Substitutions in a minibinder against Alba

The target is the DNA/RNA-binding protein Alba from Sulfolobales.

Target sequence: MDKKPNEVLVSMKNVEDYALEVITLLNQGAQEVDIKGVGRDIGKAVDVFNMIKDKLGNGVELGSVSIGSESRDKKRLSFILLRVKKVY

Starting binder sequence: SPPREYLEDLRFAKRKVLRMLRNLPGSPELIERIRKNFLRRFRKFMMETAEEHGIELEPDDFKD

A model of the two together, with the target as the first chain:
Amino acid sequence: MDKKPNEVLVSMKNVEDYALEVITLLNQGAQEVDIKGVGRDIGKAVDVFNMIKDKLGNGVELGSVSIGSESRDKKRLSFILLRVKKVY
Amino acid sequence: SPPREYLEDLRFAKRKVLRMLRNLPGSPELIERIRKNFLRRFRKFMMETAEEHGIELEPDDFKD
């Protein structure tokens, strides 16, 4: 049975709150966490990654950055997906 | 108008991603691979979105 990677969807909370969610998941054993931003939250997702990198330094690395679109409620929305990887 | 605003949000995101990658410490080879893959996907996505909505892209949209 395949499990989806841990994913944090960036929305109304502060950047710091999302950074803590990602860090918590990594501390709980996740090897990778995807930070997803949709529409106007795409830039905020990048801010979340930058804050994680500021806090953890060499303990994390950027695995990938993907951009695309998905349909929601008859509307096409762009998204970004930043993969954060734990470094041992 | 909404499609044009949508493309502007994407252009802002592109600038933000490229700034992030410029400032990111680590393996230059890994960072360049991420940058190249991102720009390739971004250009394709921008062209598809603009074509779908009948919007002409700007010259800067085609830059790496």

All structures and changes in binding described here are computational predictions, and none has been confirmed by measurement.

Problem. Glu52, in the binder's second helix, forms a salt bridge with target Arg76. What does p.Glu52His do?

Solution. The design underperforms its parent, the starting binder, in silico. No reliable bound structure emerges, so the loss of charge pairing with the arginine is only a plausible cause.

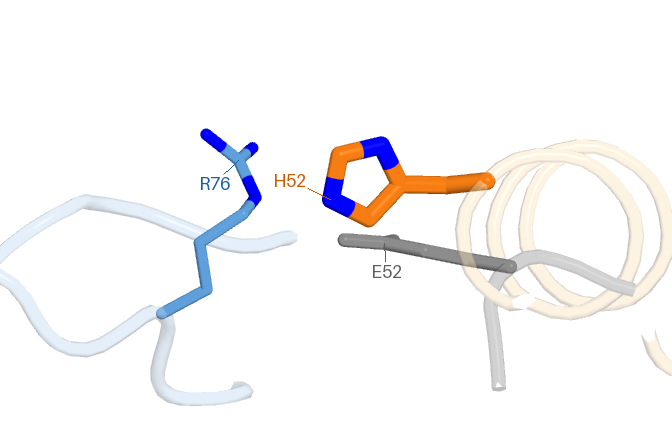
The p.Glu52His substitution, with the old side chain in gray, the new one in orange and target Arg76 in blue. Only one of the repeated predictions is pictured each time, with dashes for its possible hydrogen bonds; some don't hold up in repeat predictions, and the text doesn't count them.

Problem. Tyr6, in the binder's first helix, rests against target Ser78 and hydrogen-bonds to it. How does p.Tyr6Trp fare?

Solution. It is predicted to be neutral, and the parent stays. Tryptophan only grazes target Arg76, and binder Thr49 loses its hydrogen bond to that residue. The tyrosine's own hydrogen bond appears dispensable.

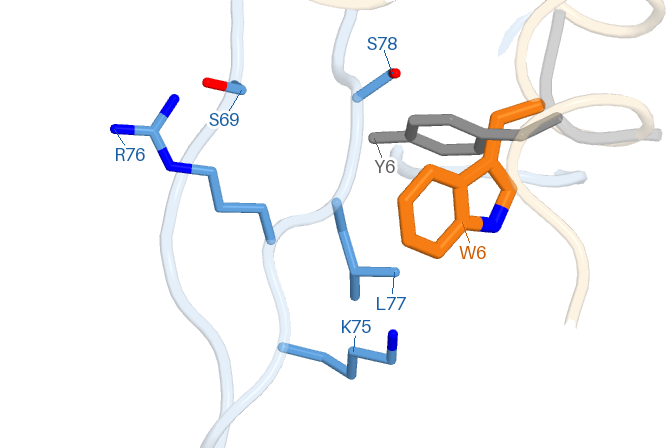
The p.Tyr6Trp substitution near target Ser69, Arg76 and Ser78.

Problem. Binder Lys16, in the first helix, touches target Gly43 and Val46 and forms a salt bridge with Asp47. Binder Leu24, in the loop, lies against target Phe49, Lys53 and Leu62. What follows from p.Lys16Ile/p.Leu24Phe?

Solution. The pair is predicted to impair binding. Ile16 keeps only target Val46, while Phe24 retains the leucine's partners. Binder Pro25 loses target Lys53, and binder Thr49 its bond to target Arg76. Either the missing salt bridge or the bulkier loop residue could be responsible.

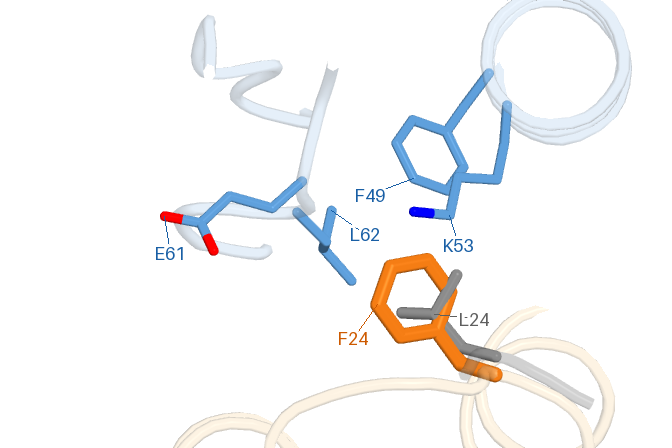
The p.Leu24Phe substitution among target Phe49, Lys53, Glu61 and Leu62.

Problem. Binder Tyr6 contacts target Ser78, and binder Met20, also in the first helix, nestles against target Val46, Phe49 and Leu82. What is the effect of p.Tyr6Asp/p.Met20Val?

Solution. It is computed to be strongly unfavorable, and the binder cannot be placed with confidence. Valine may be too short to reach the methionine's hydrophobic partners, although this design does not separate the two substitutions.

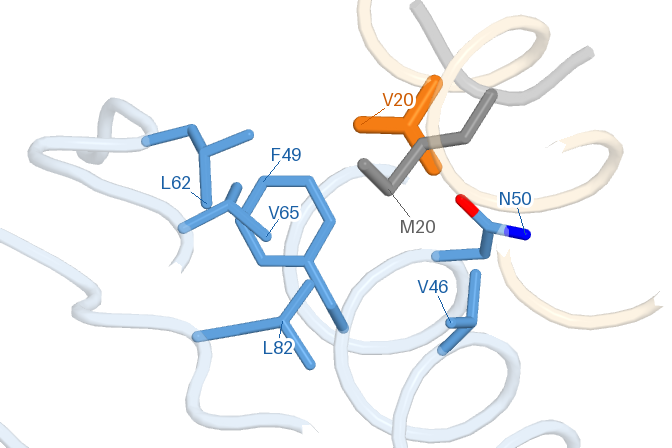
The p.Met20Val substitution facing target Val46, Phe49 and Leu82.

Problem. In the binder's second helix, Phe38 covers target Val65 and Ile67, while Arg41 just brushes target Ser66 and Ile67. How does p.Phe38Asp/p.Arg41Val compare with the parent?

Solution. It underperforms by a wide margin in silico and yields no dependable complex. Placing a carboxylate against nonpolar side chains is probably costly, though the valine may contribute too.

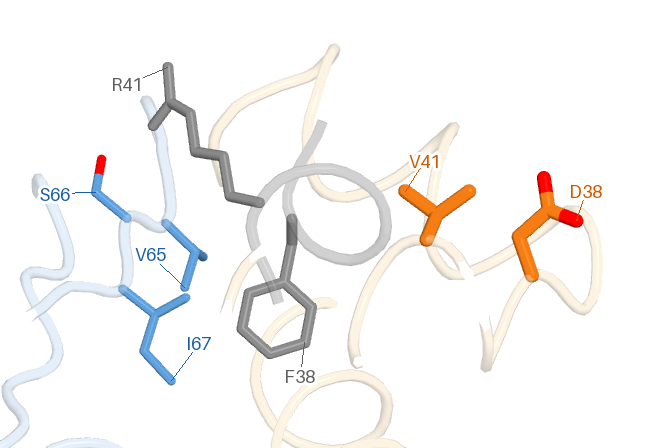
The p.Phe38Asp/p.Arg41Val design laid onto the parent's pose, beside target Val65, Ser66 and Ile67.

Problem. Binder Met20 meets target Val46, Phe49 and Leu82, and Thr49, in the binder's second helix, hydrogen-bonds to target Arg76. What happens with p.Met20Tyr/p.Thr49Gln?

Solution. The combination is predicted to be highly deleterious, and its binding geometry is uncertain. A rigid ring may not fit where methionine bends into place, or glutamine may be a poor stand-in for the shorter threonine.

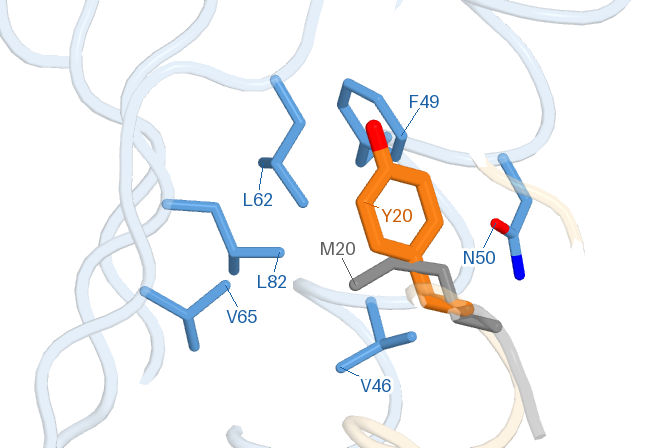
The p.Met20Tyr substitution, overlaid on the parent's pose, near target Val46, Phe49 and Leu82.

Problem. The substitution p.Glu52Asn replaces the binder's salt-bridge partner for target Arg76 with an amide. What is the result?

Solution. It is computed to be unfavorable. Asn52 makes no lasting contact with the target, and binder Thr49 loses its bond to target Arg76. Both asparagine and histidine lack the negative charge, which suggests that it helps in this parent.

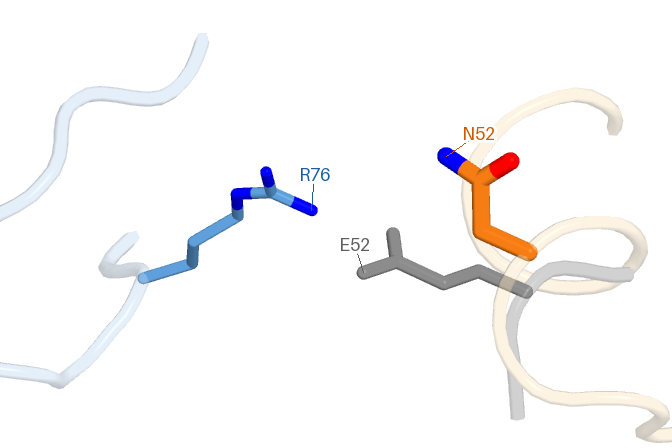
The p.Glu52Asn substitution near target Arg76.

Problem. Binder Lys16 contacts target Gly43, Val46 and Asp47, while binder Arg41 skims target Ser66 and Ile67. How does p.Lys16Val/p.Arg41Gln fare?

Solution. It far outperforms the parent in silico and becomes the new parent. Val16 sits against target Val46. Gln41 hydrogen-bonds to the backbone of target Val65 and Ile67 and lies along Ser66 and Ile67. Binder Tyr6 and Phe12 gain contacts with target Ser69 and Gly43, respectively, while binder Phe42 eases away from target Ile67 and binder Thr49 loses its bond to target Arg76. An amide can both donate and accept hydrogen bonds, which suits an exposed strand edge and may explain the gain, but neither substitution is tested alone.

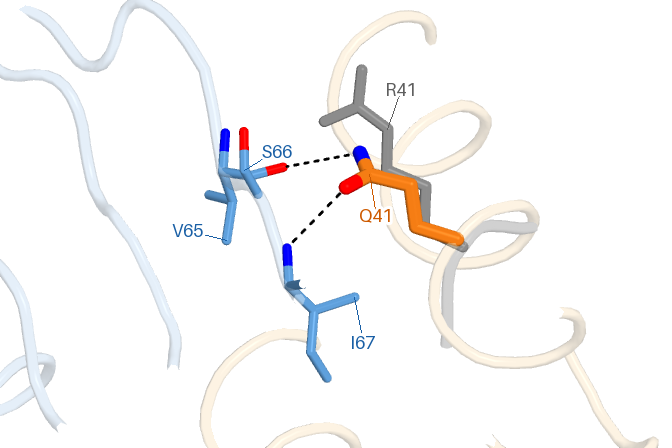
The p.Arg41Gln substitution along target Val65, Ser66 and Ile67.

Problem. Phe42, in the binder's second helix, now makes only glancing contact with target Ile67. What does p.Phe42Ser do?

Solution. It is predicted to impair binding. Serine's contact with that isoleucine is just as faint, so the contacts do not explain the result.

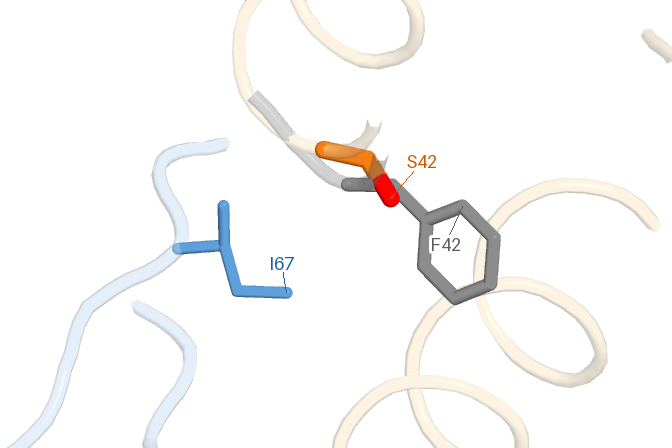
The p.Phe42Ser substitution beside target Ile67.

Problem. Binder Met20 still lies against target Val46, Phe49 and Leu82. What is the effect of p.Met20Tyr alone?

Solution. The design underperforms severely in silico, with no trustworthy bound arrangement. Tyrosine is thus enough for a large predicted loss. Together with the earlier valine design, this suggests that the patch prefers a long, flexible, nonpolar side chain.

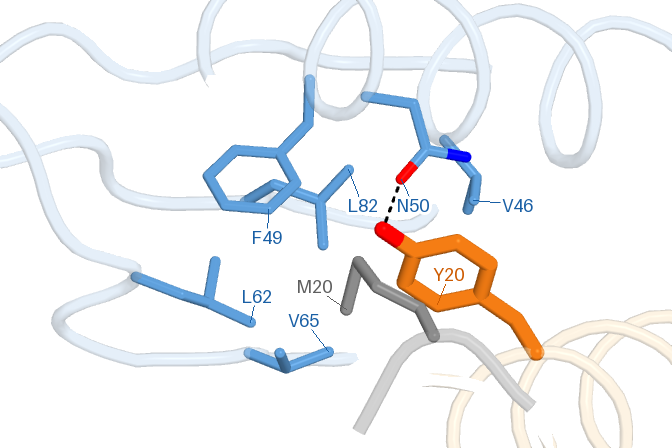
The p.Met20Tyr substitution facing target Val46, Phe49 and Leu82.

Problem. Binder Phe42 scarcely reaches target Ile67. How does p.Phe42Val compare with the parent?

Solution. It is predicted to be beneficial and is carried forward. Val42 settles against target Ile67. A compact hydrophobic side chain probably fits here better than phenylalanine while offering nonpolar surface that serine lacks.

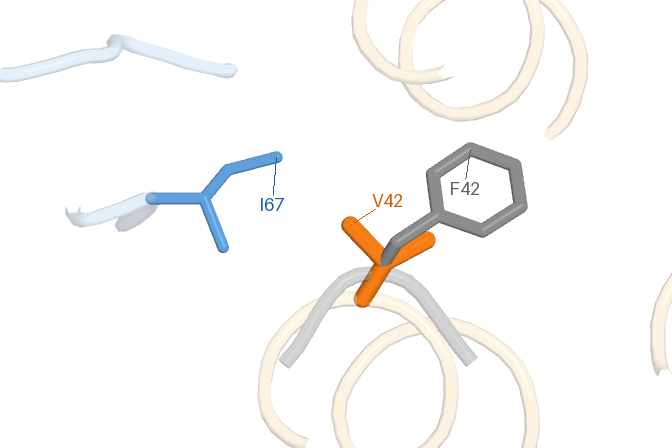
The p.Phe42Val substitution beside target Ile67.

Problem. Ala13, in the binder's first helix, touches target Ile42. What follows from p.Ala13Lys?

Solution. The substitution is computed to be unfavorable. Lys13 reaches target Gly39, Ile42, Ser78, Phe79 and Ile80, hydrogen-bonding to Ser78 and the Gly39 backbone. Among other shifts, however, binder Met20 loses target Phe49 and binder Leu24 loses target Lys53. Partly burying a charge and disturbing this packing may cost more than the added contacts return.

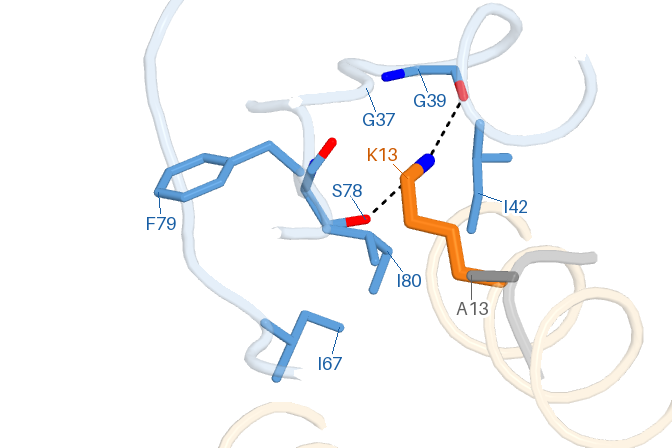
The p.Ala13Lys substitution among target Gly39, Ile42, Ser78, Phe79 and Ile80.

Problem. Binder Gln41 hydrogen-bonds to the backbone of target Val65 and Ile67 and leans on Ile67. What happens with p.Gln41Ile?

Solution. It is predicted to impair binding greatly. Isoleucine still touches target Ile67, but its side chain cannot form hydrogen bonds. This supports the idea that the bonds to the strand backbone are glutamine's main contribution.

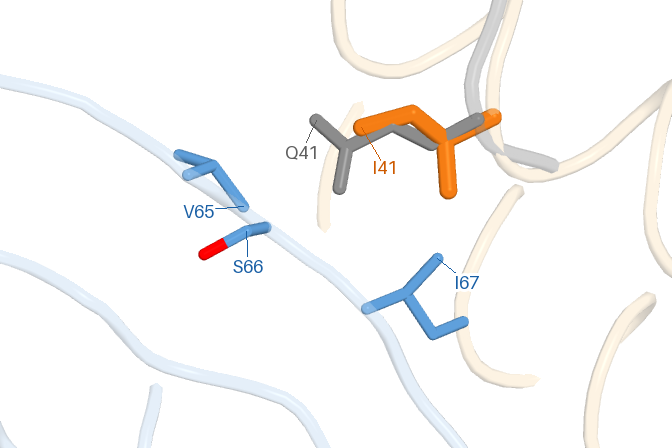
The p.Gln41Ile substitution along target Val65, Ser66 and Ile67.

Problem. Binder Leu24 rests on target Phe49, Lys53 and Leu62. How does p.Leu24Phe fare by itself?

Solution. It is predicted to be strongly deleterious. Phe24 keeps those partners and adds target Glu61, while binder Ile34 loses target Gly63. These small changes hardly explain so large an effect, though the ring may be too bulky for the site.

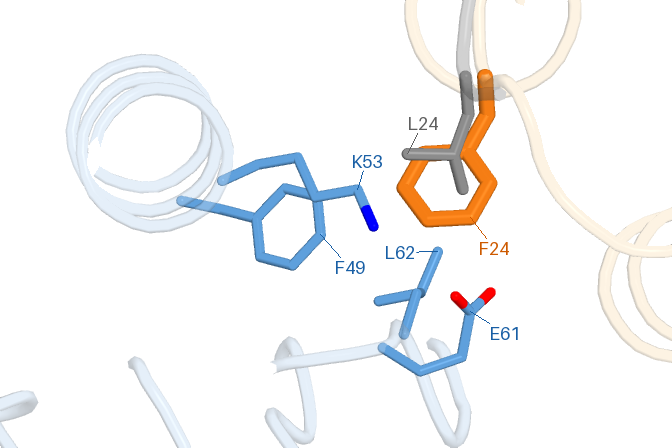
The p.Leu24Phe substitution near target Phe49, Lys53, Glu61 and Leu62.

Problem. Binder Ala13 touches target Ile42, and Ile34, in the binder's second helix, spans target Leu62, Gly63, Ser64 and Val65. What does p.Ala13Ile/p.Ile34Thr do?

Solution. The design underperforms in silico. Ile13 keeps the alanine's partner, but Thr34 only skims the strand. Binder Tyr6 also loses its packing with target Arg76 and Ser78, as does binder Leu10 with target Ile67. Poorer coverage of the strand, crowding at binder position 13, or both could be the cause.

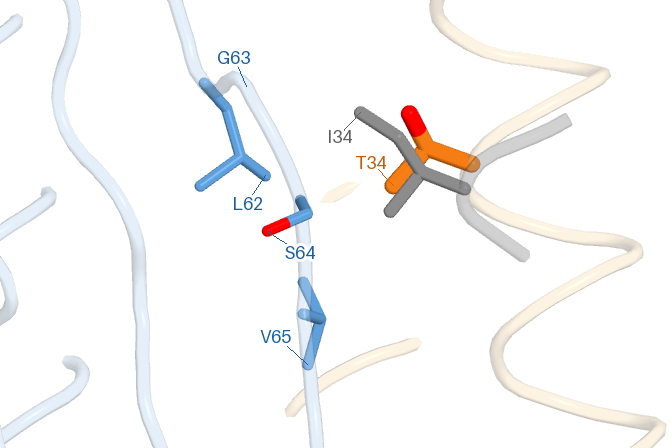
The p.Ile34Thr substitution over target Leu62, Gly63, Ser64 and Val65.

Problem. Phe45, in the binder's second helix, lies against target Ile67 and Gly68. What is the effect of p.Phe45Leu?

Solution. It is predicted to improve binding, and this design becomes the parent. Leucine touches the same residues, so the contacts offer no clear reason. A smaller side chain may simply sit more comfortably on the strand.

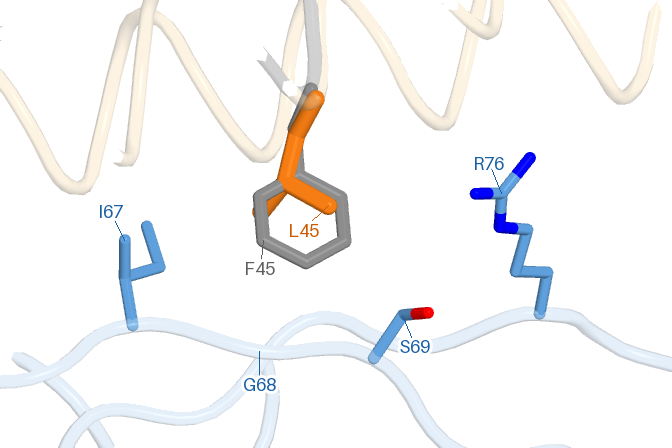
The p.Phe45Leu substitution near target Ile67, Gly68, Ser69 and Arg76.

Problem. Binder Leu24 contacts target Phe49, Lys53 and Leu62, and binder Phe38 covers target Val65 and Ile67. How does p.Leu24Met/p.Phe38Leu compare with the parent?

Solution. The pair is computed to be highly unfavorable. Met24 loses target Lys53, and Leu38 scarcely reaches the strand. Binder Met20, Ile34 and Gln41 also lose some packing, although binder Glu5 gains a salt bridge with target Lys75. Both substitutions remain hydrophobic, so shape probably matters at one or both positions.

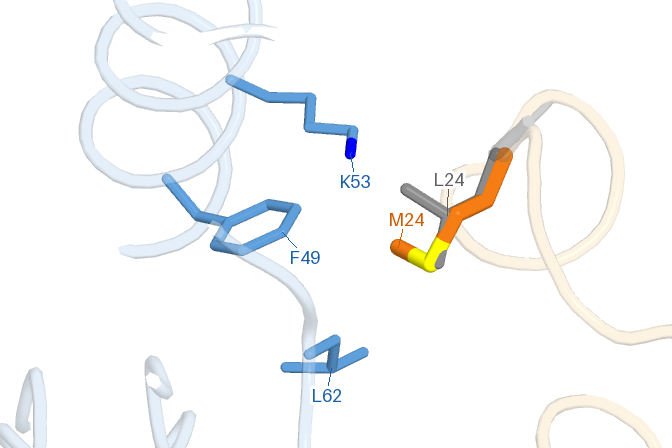
The p.Leu24Met substitution among target Phe49, Lys53 and Leu62.

Problem. Binder Val42 touches target Ile67, and in this parent binder Thr49 hydrogen-bonds to target Arg76. What follows from p.Val42His/p.Thr49His?

Solution. The design matches the parent in silico, or nearly so, and is not carried forward. Each histidine preserves its predecessor's interaction. Binder Pro25 regains target Lys53, and binder Glu52 its salt bridge with target Arg76. Both positions seem to tolerate another side chain that does the same job.

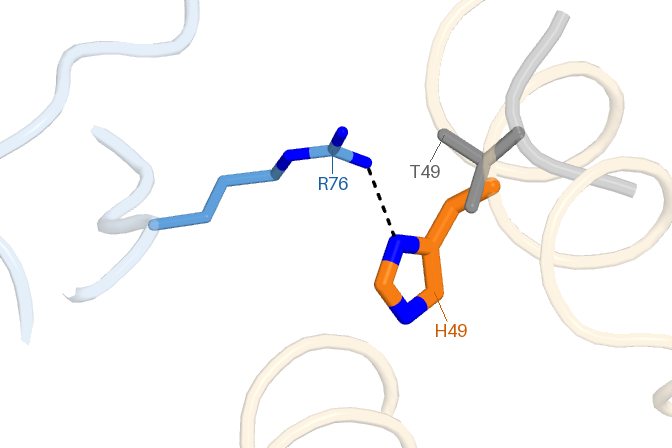
The p.Thr49His substitution beside target Arg76.

Problem. In the binder's first helix, Tyr6 lies against target Ser69, Arg76 and Ser78, and Leu10 against target Ile67. What happens with p.Tyr6Asp/p.Leu10Trp?

Solution. The pair is predicted to be neutral, so the parent stays. Asp6 forms a salt bridge with target Arg76, Trp10 rests on target Ile67 and Ser78, and both hydrogen-bond to Ser78. Further contacts appear elsewhere, but binder Ala13 loses target Ile42 and binder Val17 loses target Ile80, so gains and losses may cancel.

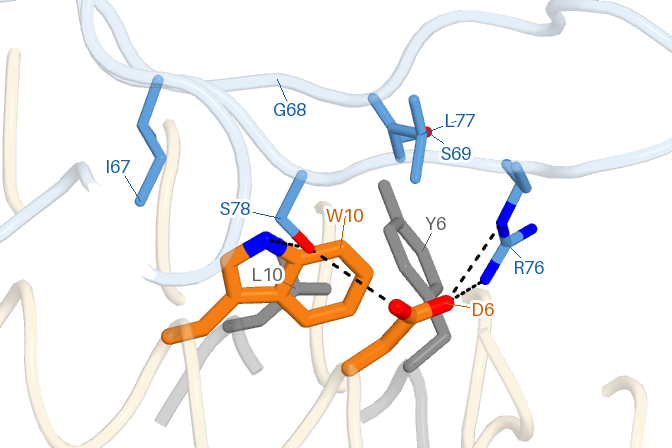
The p.Tyr6Asp/p.Leu10Trp substitutions near target Ile67, Ser69, Arg76 and Ser78.

The best design overall carries p.Lys16Val/p.Arg41Gln/p.Phe42Val/p.Phe45Leu. It far outperforms the starting binder in silico, and its interface is modelled with confidence.

Final binder sequence: SPPREYLEDLRFAKRVVLRMLRNLPGSPELIERIRKNFLRQVRKLMMETAEEHGIELEPDDFKD

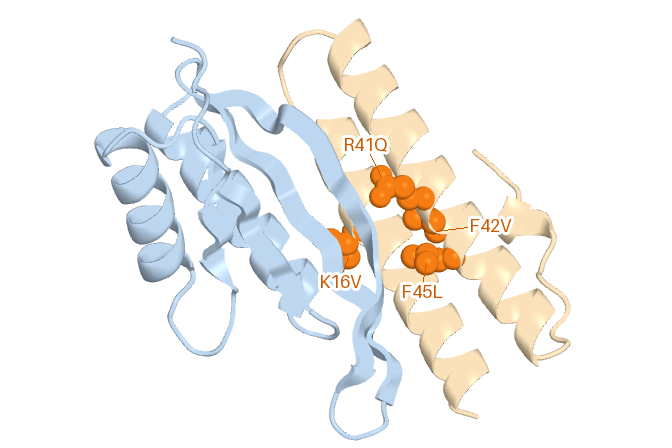
The final complex, with the target in pale blue, the binder in pale orange and the side chains that differ from the start as orange spheres.

The predictions favor a binder that covers the target strand from Leu62 to Gly68 with well-fitted nonpolar side chains and hydrogen-bonds to its backbone. On the binder's second helix, that means Ile34 and Phe38, an amide at Gln41, and moderate size at Val42 and Leu45. Facing the target helix, they favor a small binder Ala13, a flexible Met20 and Leu24 in the loop, with Val16 supported only in combination with Gln41. Binder positions 6, 10 and 49 appear more permissive, and histidine is tolerated at 42 when paired with histidine at 49.

The predictions argue against aromatic rings at binder positions 20 and 24, lysine at 13, serine at 42, and removal of the amide at 41 or the acid at 52. Paired substitutions also cast doubt on smaller or more polar residues at 20, 34 and 38. Throughout, a good fit appears to matter more for predicted binding than touching more of the target.